Researcher: The target is a STAS domain-containing protein from Streptomyces, possibly one domain of it: MDATEPIVLVVRGRLAMADTARLCEELTVQITTRGAADGTGAIGEAICDVGGLVRPDLVAVNTLARLHLTARRHGLRLRLRGADRELHLLLGLVGLSVLAEEARP

The starting binder is a nanobody, numbered sequentially along its chain: QVQLQESGGGLVQAGGSLRLTCALSERIPRFNGLGWFRQPPGKEREFVASLYIASGDTHYTDSVKGRFTISRDNAENTLYLQMNSLKTEDTAVYYCAARGKITVDPREDYDYWGQGTQVTVSS

A model of the two together, with the target as the first chain:
Amino acid sequence: MDATEPIVLVVRGRLAMADTARLCEELTVQITTRGAADGTGAIGEAICDVGGLVRPDLVAVNTLARLHLTARRHGLRLRLRGADRELHLLLGLVGLSVLAEEARP
Amino acid sequence: QVQLQESGGGLVQAGGSLRLTCALSERIPRFNGLGWFRQPPGKEREFVASLYIASGDTHYTDSVKGRFTISRDNAENTLYLQMNSLKTEDTAVYYCAARGKITVDPREDYDYWGQGTQVTVSS
Repeated sequence: MDATEPIVLVVRGRLAMADTARLCEELTVQITTRGAADGTGAIGEAICDVGGLVRPDLVAVNTLARLHLTARRHGLRLRLRGADRELHLLLGLVGLSVLAEEARP
Repeated sequence: QVQLQESGGGLVQAGGSLRLTCALSERIPRFNGLGWFRQPPGKEREFVASLYIASGDTHYTDSVKGRFTISRDNAENTLYLQMNSLKTEDTAVYYCAARGKITVDPREDYDYWGQGTQVTVSS
């Protein structure tokens, strides 16, 4: 596992509130573990693949918002991959459209 | 390179016990999840057990619940599978696996795999 590679989250199915807390906890552990091992403090990114989300709703948006804040608290940028039109609309309603922007090469 | 090496397999009579060990080349906290899978003769590889690193939560396939226990030792970089009350249907090649990706389903998206250790349960 290369410390320079982004942290990857893969989300499939329908998200529940219990998933939110666990996903944020897992992200925090991955961030702190990589930071401790590297000793660099370099800011990286996390990629959340949401292409497998089923019927995204406000629970899903809350989860993504919480993941976004968790990453930001630790100096990482969260990027979404595979967001469909319905998710884009929901993110726009809560002011999080920036999360759905594709990474520019 | 992430490398996983299983040991502890062998021949055992039904009702017996075995403890499988998996040595990992990376520190356990660098992974999101660890798991055991098995491939019975002539069948596809199937999920046995998993452990979320952050929470310590465990998950088991129904056929092994109450008989198998997944555990880890972070200091020794080792994953274990304690297998009690073994049955002939537990005969399989057992694989340890590790996941770096964060996932919703503890059974999915394992990236790193061991070579397998044979467990044979005789009647």

Where does it sit?

Modeller: Its CDR3 runs along the target's strand from V8 to V11, near the loop residue R12. CDR1 and CDR2 face the target's helix from R22 to T33, and CDR1 also reaches the target's M1. Every structure and every effect on binding here is computed by a prediction model rather than measured. Each variant is compared with the best design so far, the parent.

Researcher: What happens with P29S, S55N and D109E together?

Modeller: In the parent, P29's backbone hydrogen-bonds to target T33, S55 grazes target E25, and D109 forms a salt bridge with target R12. Predicted affinity is about the same, so the parent stays. S29 loses the hydrogen bond and N55 remains peripheral. E109 keeps the bridge and reaches target V10, suggesting that either acid can serve there.

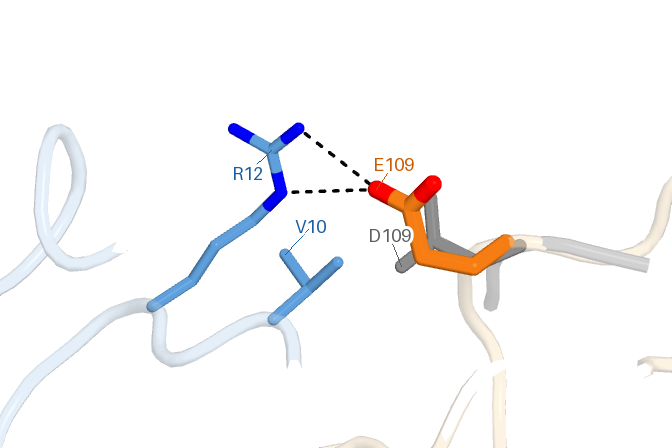
D109E beside target V10 and R12, with the old side chain gray, the new one orange and target residues blue. The close-ups each come from a single predicted structure, whose polar contacts are dashed; only those that persist from model to model count as bonds in the text.

Researcher: N32 in CDR1 hydrogen-bonds to target E26. What about N32Q?

Modeller: It ranks level with the parent and is not kept. Glutamine retains the bond and packs against target E26, so a longer amide seems to do the same job.

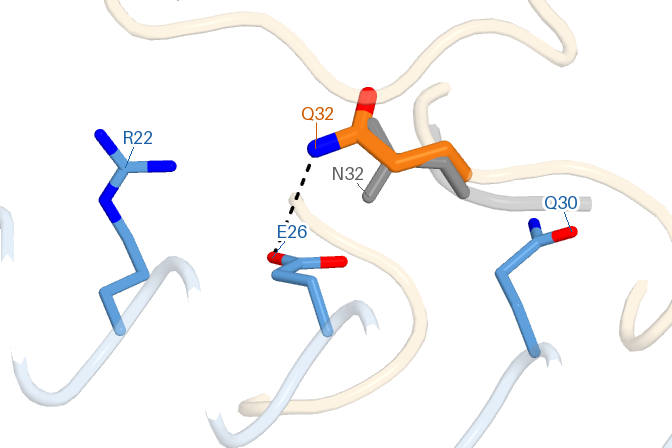
N32Q with target R22, E26 and Q30.

Researcher: And R30S with T103D and V104G?

Modeller: Binder R30 only brushes the target. In CDR3, T103 and V104 hydrogen-bond through their backbones to target R22, and V104 rests on target V11. Predicted affinity decreases sharply, and no reliable pose emerges. Removing the valine side chain and adding a charge beside it may unsettle CDR3, though the substitutions cannot be separated.

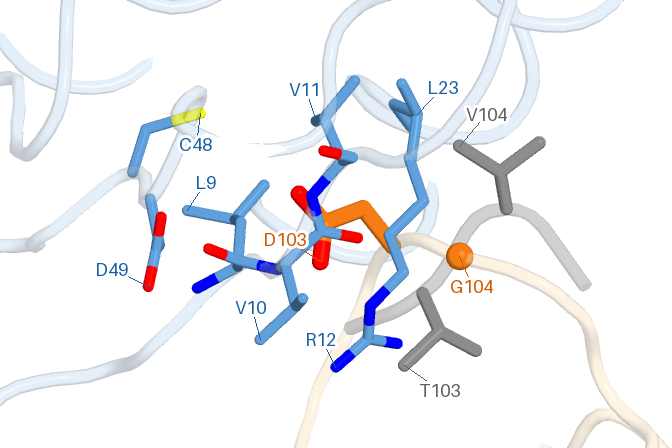
V104G and T103D overlaid on the parent's pose, near target V10, V11, R12 and L23.

Researcher: How about G100L, T103V and D109R?

Modeller: G100 lightly touches target M1 and Q30, T103 has its backbone bond to target R22, and D109 pairs with target R12. This variant comes out far behind in the prediction, with no dependable placement. Arginine facing target R12 could turn attraction into repulsion, and leucine may not fit where glycine does, but neither is isolated.

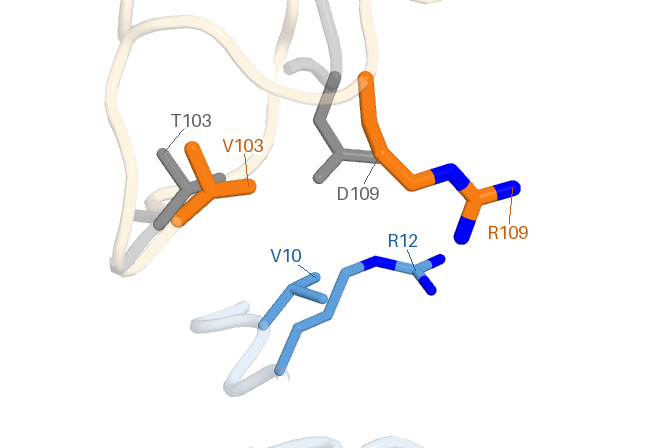
T103V and D109R with target V10 and R12.

Researcher: Back in CDR1, P29 bonds to target T33 and N32 to target E26. What do P29Y and N32K do?

Modeller: Predicted affinity is much lower. Y29 packs against target T33, while K32 gives up the bond to target E26 and lies against target Q30, close to target R34. That meeting of positive charges may contribute, and CDR2's contacts shift as well.

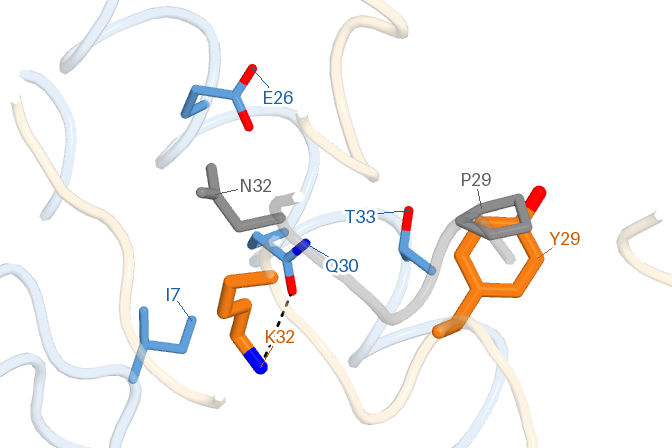
N32K and P29Y among target I7, E26, Q30 and T33.

Researcher: Y110 in CDR3 has no lasting target contact. Does Y110F matter?

Modeller: The ranking is essentially unchanged, and the parent stays. Phenylalanine also stays clear of the target, so the hydroxyl appears dispensable.

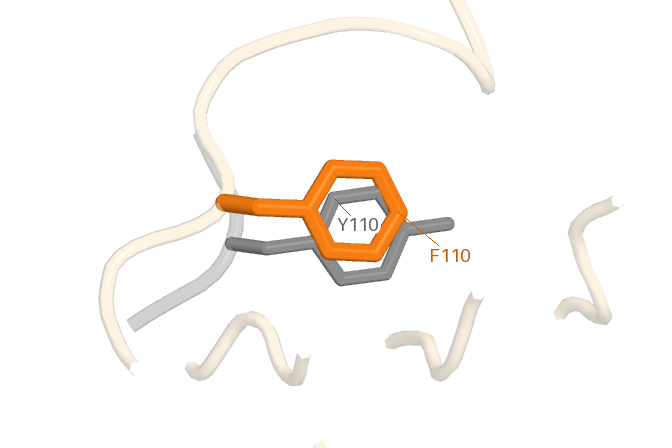
Y110F, with no target residue near enough to draw.

Researcher: What about R27L with Y52F?

Modeller: R27 makes no steady contact. Y52, in CDR2, hydrogen-bonds to target R22 and packs against it and target E26. The variant ties with the parent in the prediction and is set aside. L27 stays off the target and F52 keeps only the packing on target E26, which suggests the tyrosine's bond adds little.

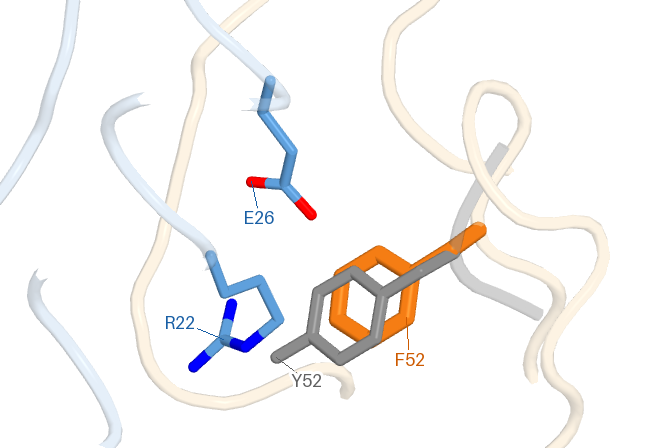
Y52F beside target R22 and E26.

Researcher: And Y52R at that same spot, together with F31R, where the phenylalanine lies against target M1?

Modeller: Predicted affinity increases, and this becomes the parent. R52 forms a salt bridge with target E26 while still lying against the like-charged target R22. R31 leaves target M1, and binder R30 gains a hydrogen bond to the backbone of target E5. The salt bridge is the likeliest benefit, although the two substitutions arrive together.

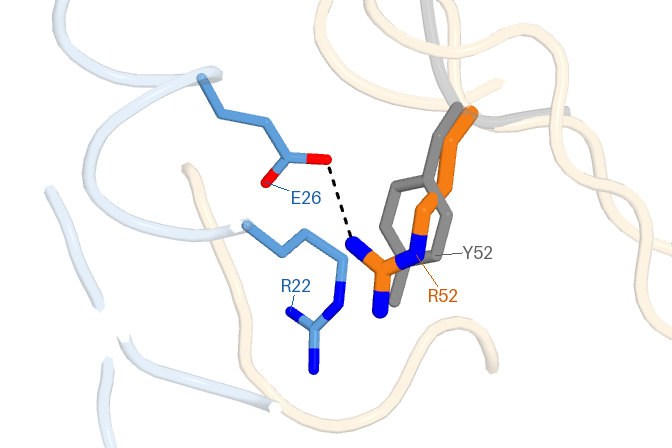
Y52R beside target R22 and E26.

Researcher: From there, what do N32Y, R52E and G100Q give?

Modeller: In this parent, N32 only skims target E26 and Q30, R52 bridges to target E26, and G100's backbone bonds to target Q30. The variant ranks far worse. Y32 gains a hydrogen bond to target R34, but Q100 loses the backbone bond and E52 puts an acid next to target E26. That charge reversal is a plausible cause, with the other changes possibly contributing.

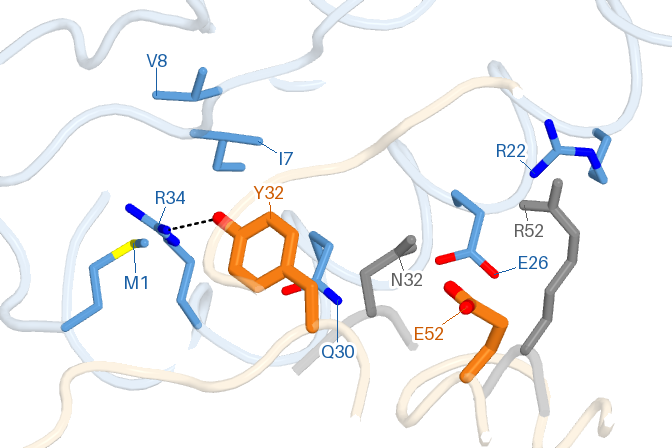
N32Y and R52E with target residues including R22, E26, Q30 and R34.

Researcher: A54 in CDR2 packs against target E26 and V29. What does A54V do?

Modeller: It comes out ahead in the prediction and is carried forward. Valine keeps those contacts and adds target E25. A somewhat larger nonpolar side chain probably sits more snugly on this face of the helix.

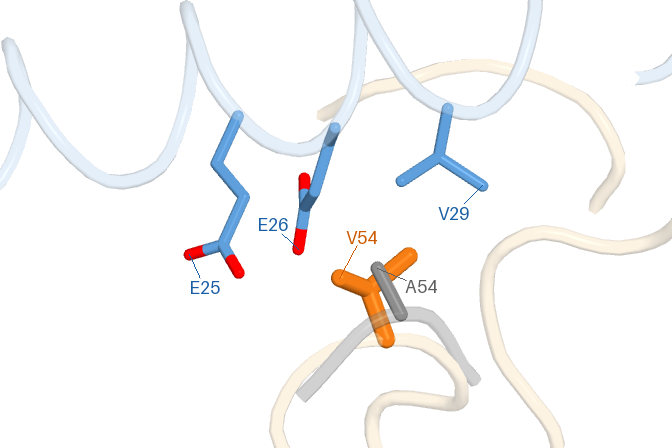
A54V against target E25, E26 and V29.

Researcher: What about D105N, at a CDR3 position with no stable target contact?

Modeller: Predicted affinity holds steady, so the parent remains. Asparagine makes no contact either, and the charge there seems unimportant.

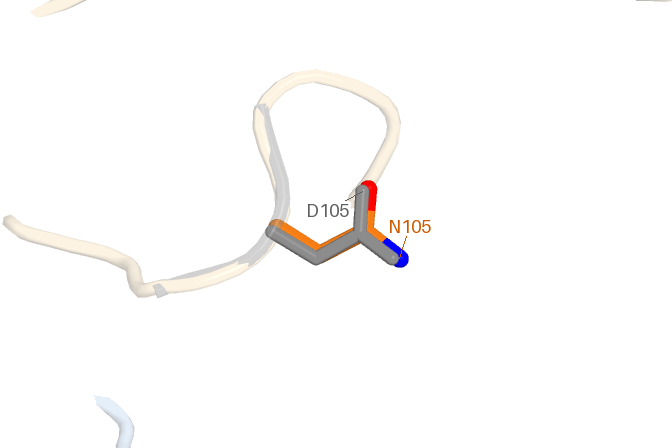
D105N, with no target residue within drawing range.

Researcher: N32 now both hydrogen-bonds to target E26 and packs against it. How does N32H fare?

Modeller: Predicted affinity decreases steeply. H32 has no consistent target contact, and G100 loses its backbone bond to target Q30. Since glutamine is tolerated in the starting design, the rigid ring may be unable to fit where an amide can.

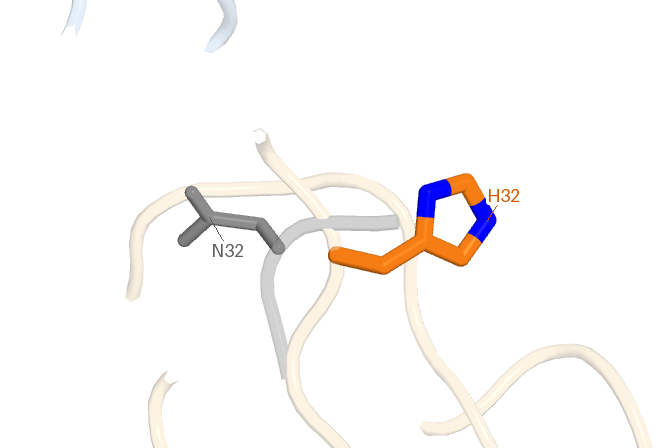
N32H, with the parent overlaid on the variant's pose and no target residue close enough to draw.

Researcher: And the binder substitutions E26I, R31F and T103V?

Modeller: The binder's own E26 and R31, both in CDR1, have no steady contact, and T103's backbone bonds to target R22. This variant ranks better and becomes the parent. I26 and the restored F31 both pack against target M1, and binder R30 hydrogen-bonds to the backbone of target M1 and, through its own backbone, to target Q30. A nonpolar pocket for the methionine is a likely explanation, though no substitution is isolated. V103 keeps the backbone bond, so T103V alone probably does not explain the earlier loss with G100L and D109R.

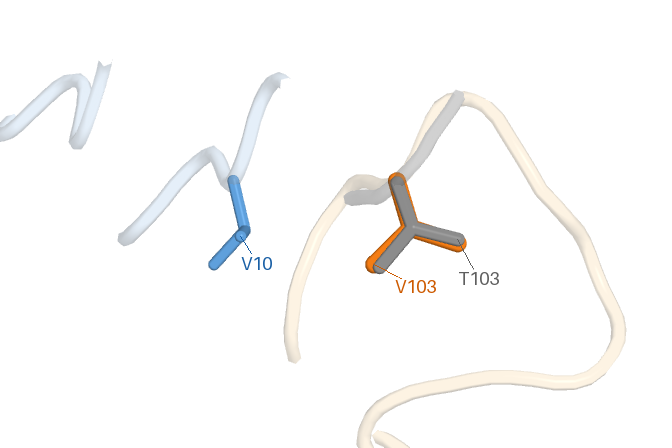
T103V near target V10.

Researcher: What about I102M, D109N and Y112G in CDR3?

Modeller: I102 pairs backbone to backbone with target V8 and V10, and packs against target L9, L23, E26 and L27. D109 bridges to target R12, and Y112 grazes target M1. Predicted affinity is lower. M102 preserves the isoleucine's contacts, but N109 loses the salt bridge, G112 touches nothing steadily, and V103 loses its bond to target R22. The missing charge is a reasonable suspect, consistent with the earlier 109 variants, but it is not tested alone.

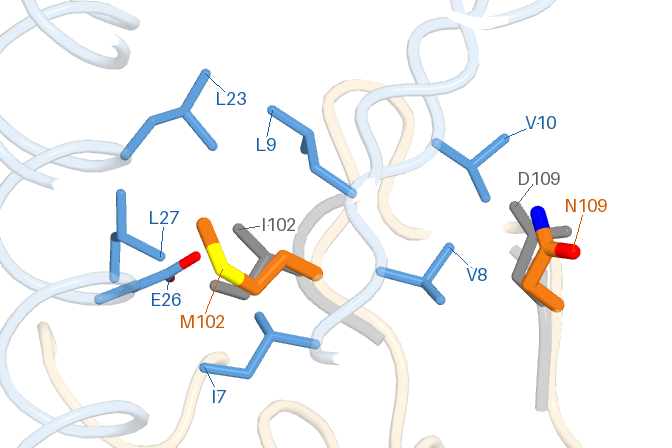
I102M and D109N with target residues including V8, L9, V10, L23 and L27.

Researcher: E108 also forms a salt bridge with target R12. What does E108D do?

Modeller: There is no clear change in predicted affinity, and it is not adopted. Aspartate still reaches target R12, so side-chain length seems flexible here too.

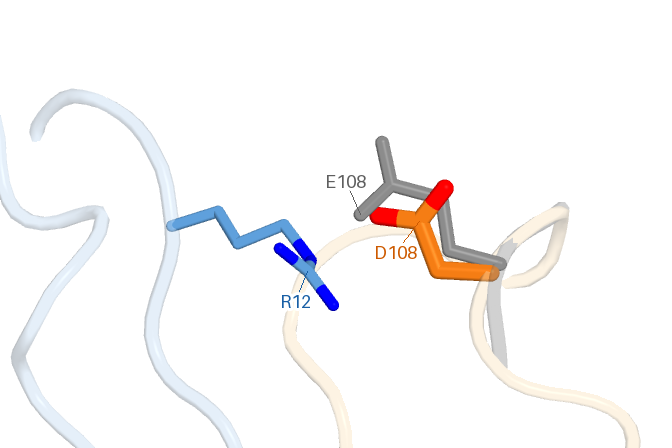
E108D beside target R12.

Researcher: And K101H, where the lysine lies against target V8?

Modeller: It ranks alongside the parent, which stays. Histidine packs against target V8 and V10, suggesting that this position can cover the strand without a fixed positive charge.

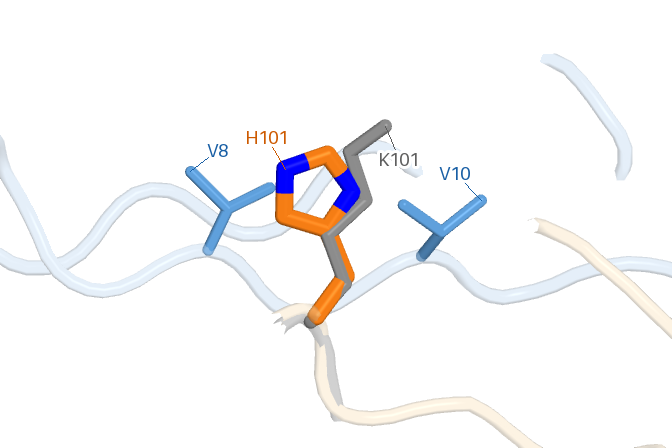
K101H over target V8 and V10.

Researcher: N32 packs against target E26, and R52 bridges to it. What happens with N32L and R52E?

Modeller: The variant falls far behind in the prediction. L32 packs against target E26 and Q30, but E52 again replaces the salt bridge with like charges side by side. Both R52E variants do badly, which points to repulsion, although each also changes position 32.

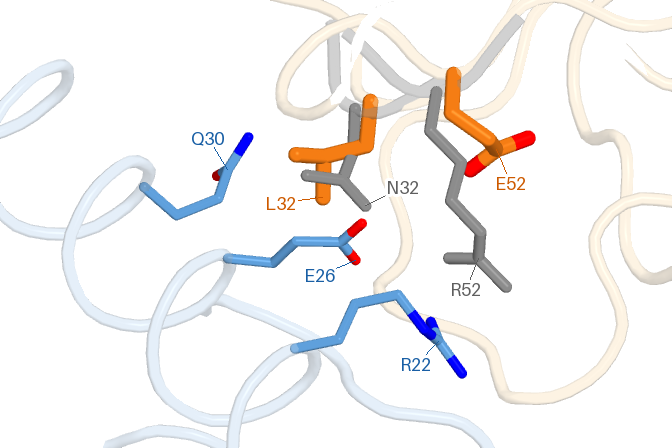
R52E and N32L with target R22, E26 and Q30.

Researcher: V54 contacts target E25, E26 and V29. What about V54P?

Modeller: Predicted affinity is about equal, so valine stays. Proline keeps only target V29, while N32 and G100 regain hydrogen bonds to the helix. Those may compensate, or nonpolar bulk against target V29 may be what counts; the contacts do not settle it.

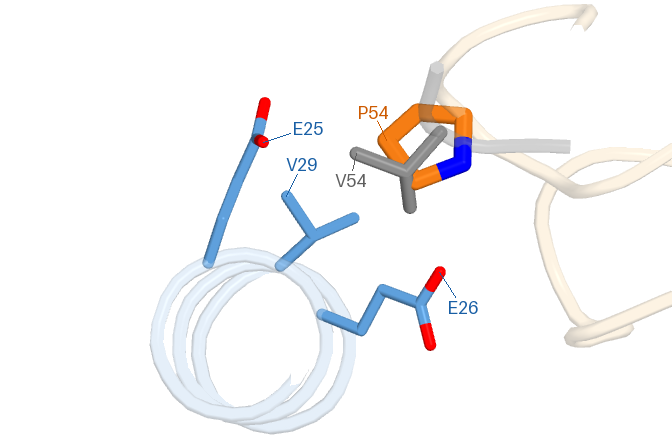
V54P against target E25, E26 and V29.

Researcher: Which design is best overall?

Modeller: The one carrying E26I, Y52R, A54V and T103V, with position 31 back to phenylalanine. Its predicted affinity is far higher than the starting design's, and its interface is modelled with confidence.

Its sequence is: QVQLQESGGGLVQAGGSLRLTCALSIRIPRFNGLGWFRQPPGKEREFVASLRIVSGDTHYTDSVKGRFTISRDNAENTLYLQMNSLKTEDTAVYYCAARGKIVVDPREDYDYWGQGTQVTVSS

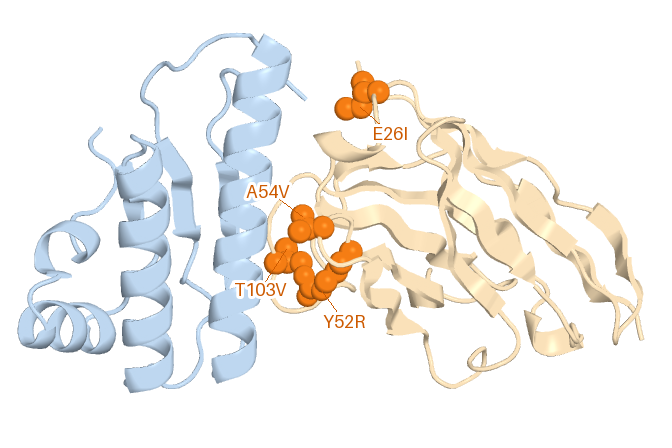
The final complex, with the target pale blue, the binder pale orange and side chains that differ from the start as orange spheres.

Researcher: So what does this target want from a binder?

Modeller: The predictions favor a CDR3 that pairs with the target's strand, with I102 packed between strand and helix, V104 against target V11, and acids of either length at 108 and 109 facing target R12. Along the helix, they favor arginine at 52 opposite target E26, a compact nonpolar side chain such as valine at 54, and an amide at 32. Around target M1, they favor hydrophobic side chains at binder positions 26 and 31.

They argue against histidine at 32. From combined substitutions only, they also discourage an acid at 52, lysine, tyrosine or leucine at 32, losing the negative charge at 109, enlarging G100, and pairing an acid at 103 with glycine at 104.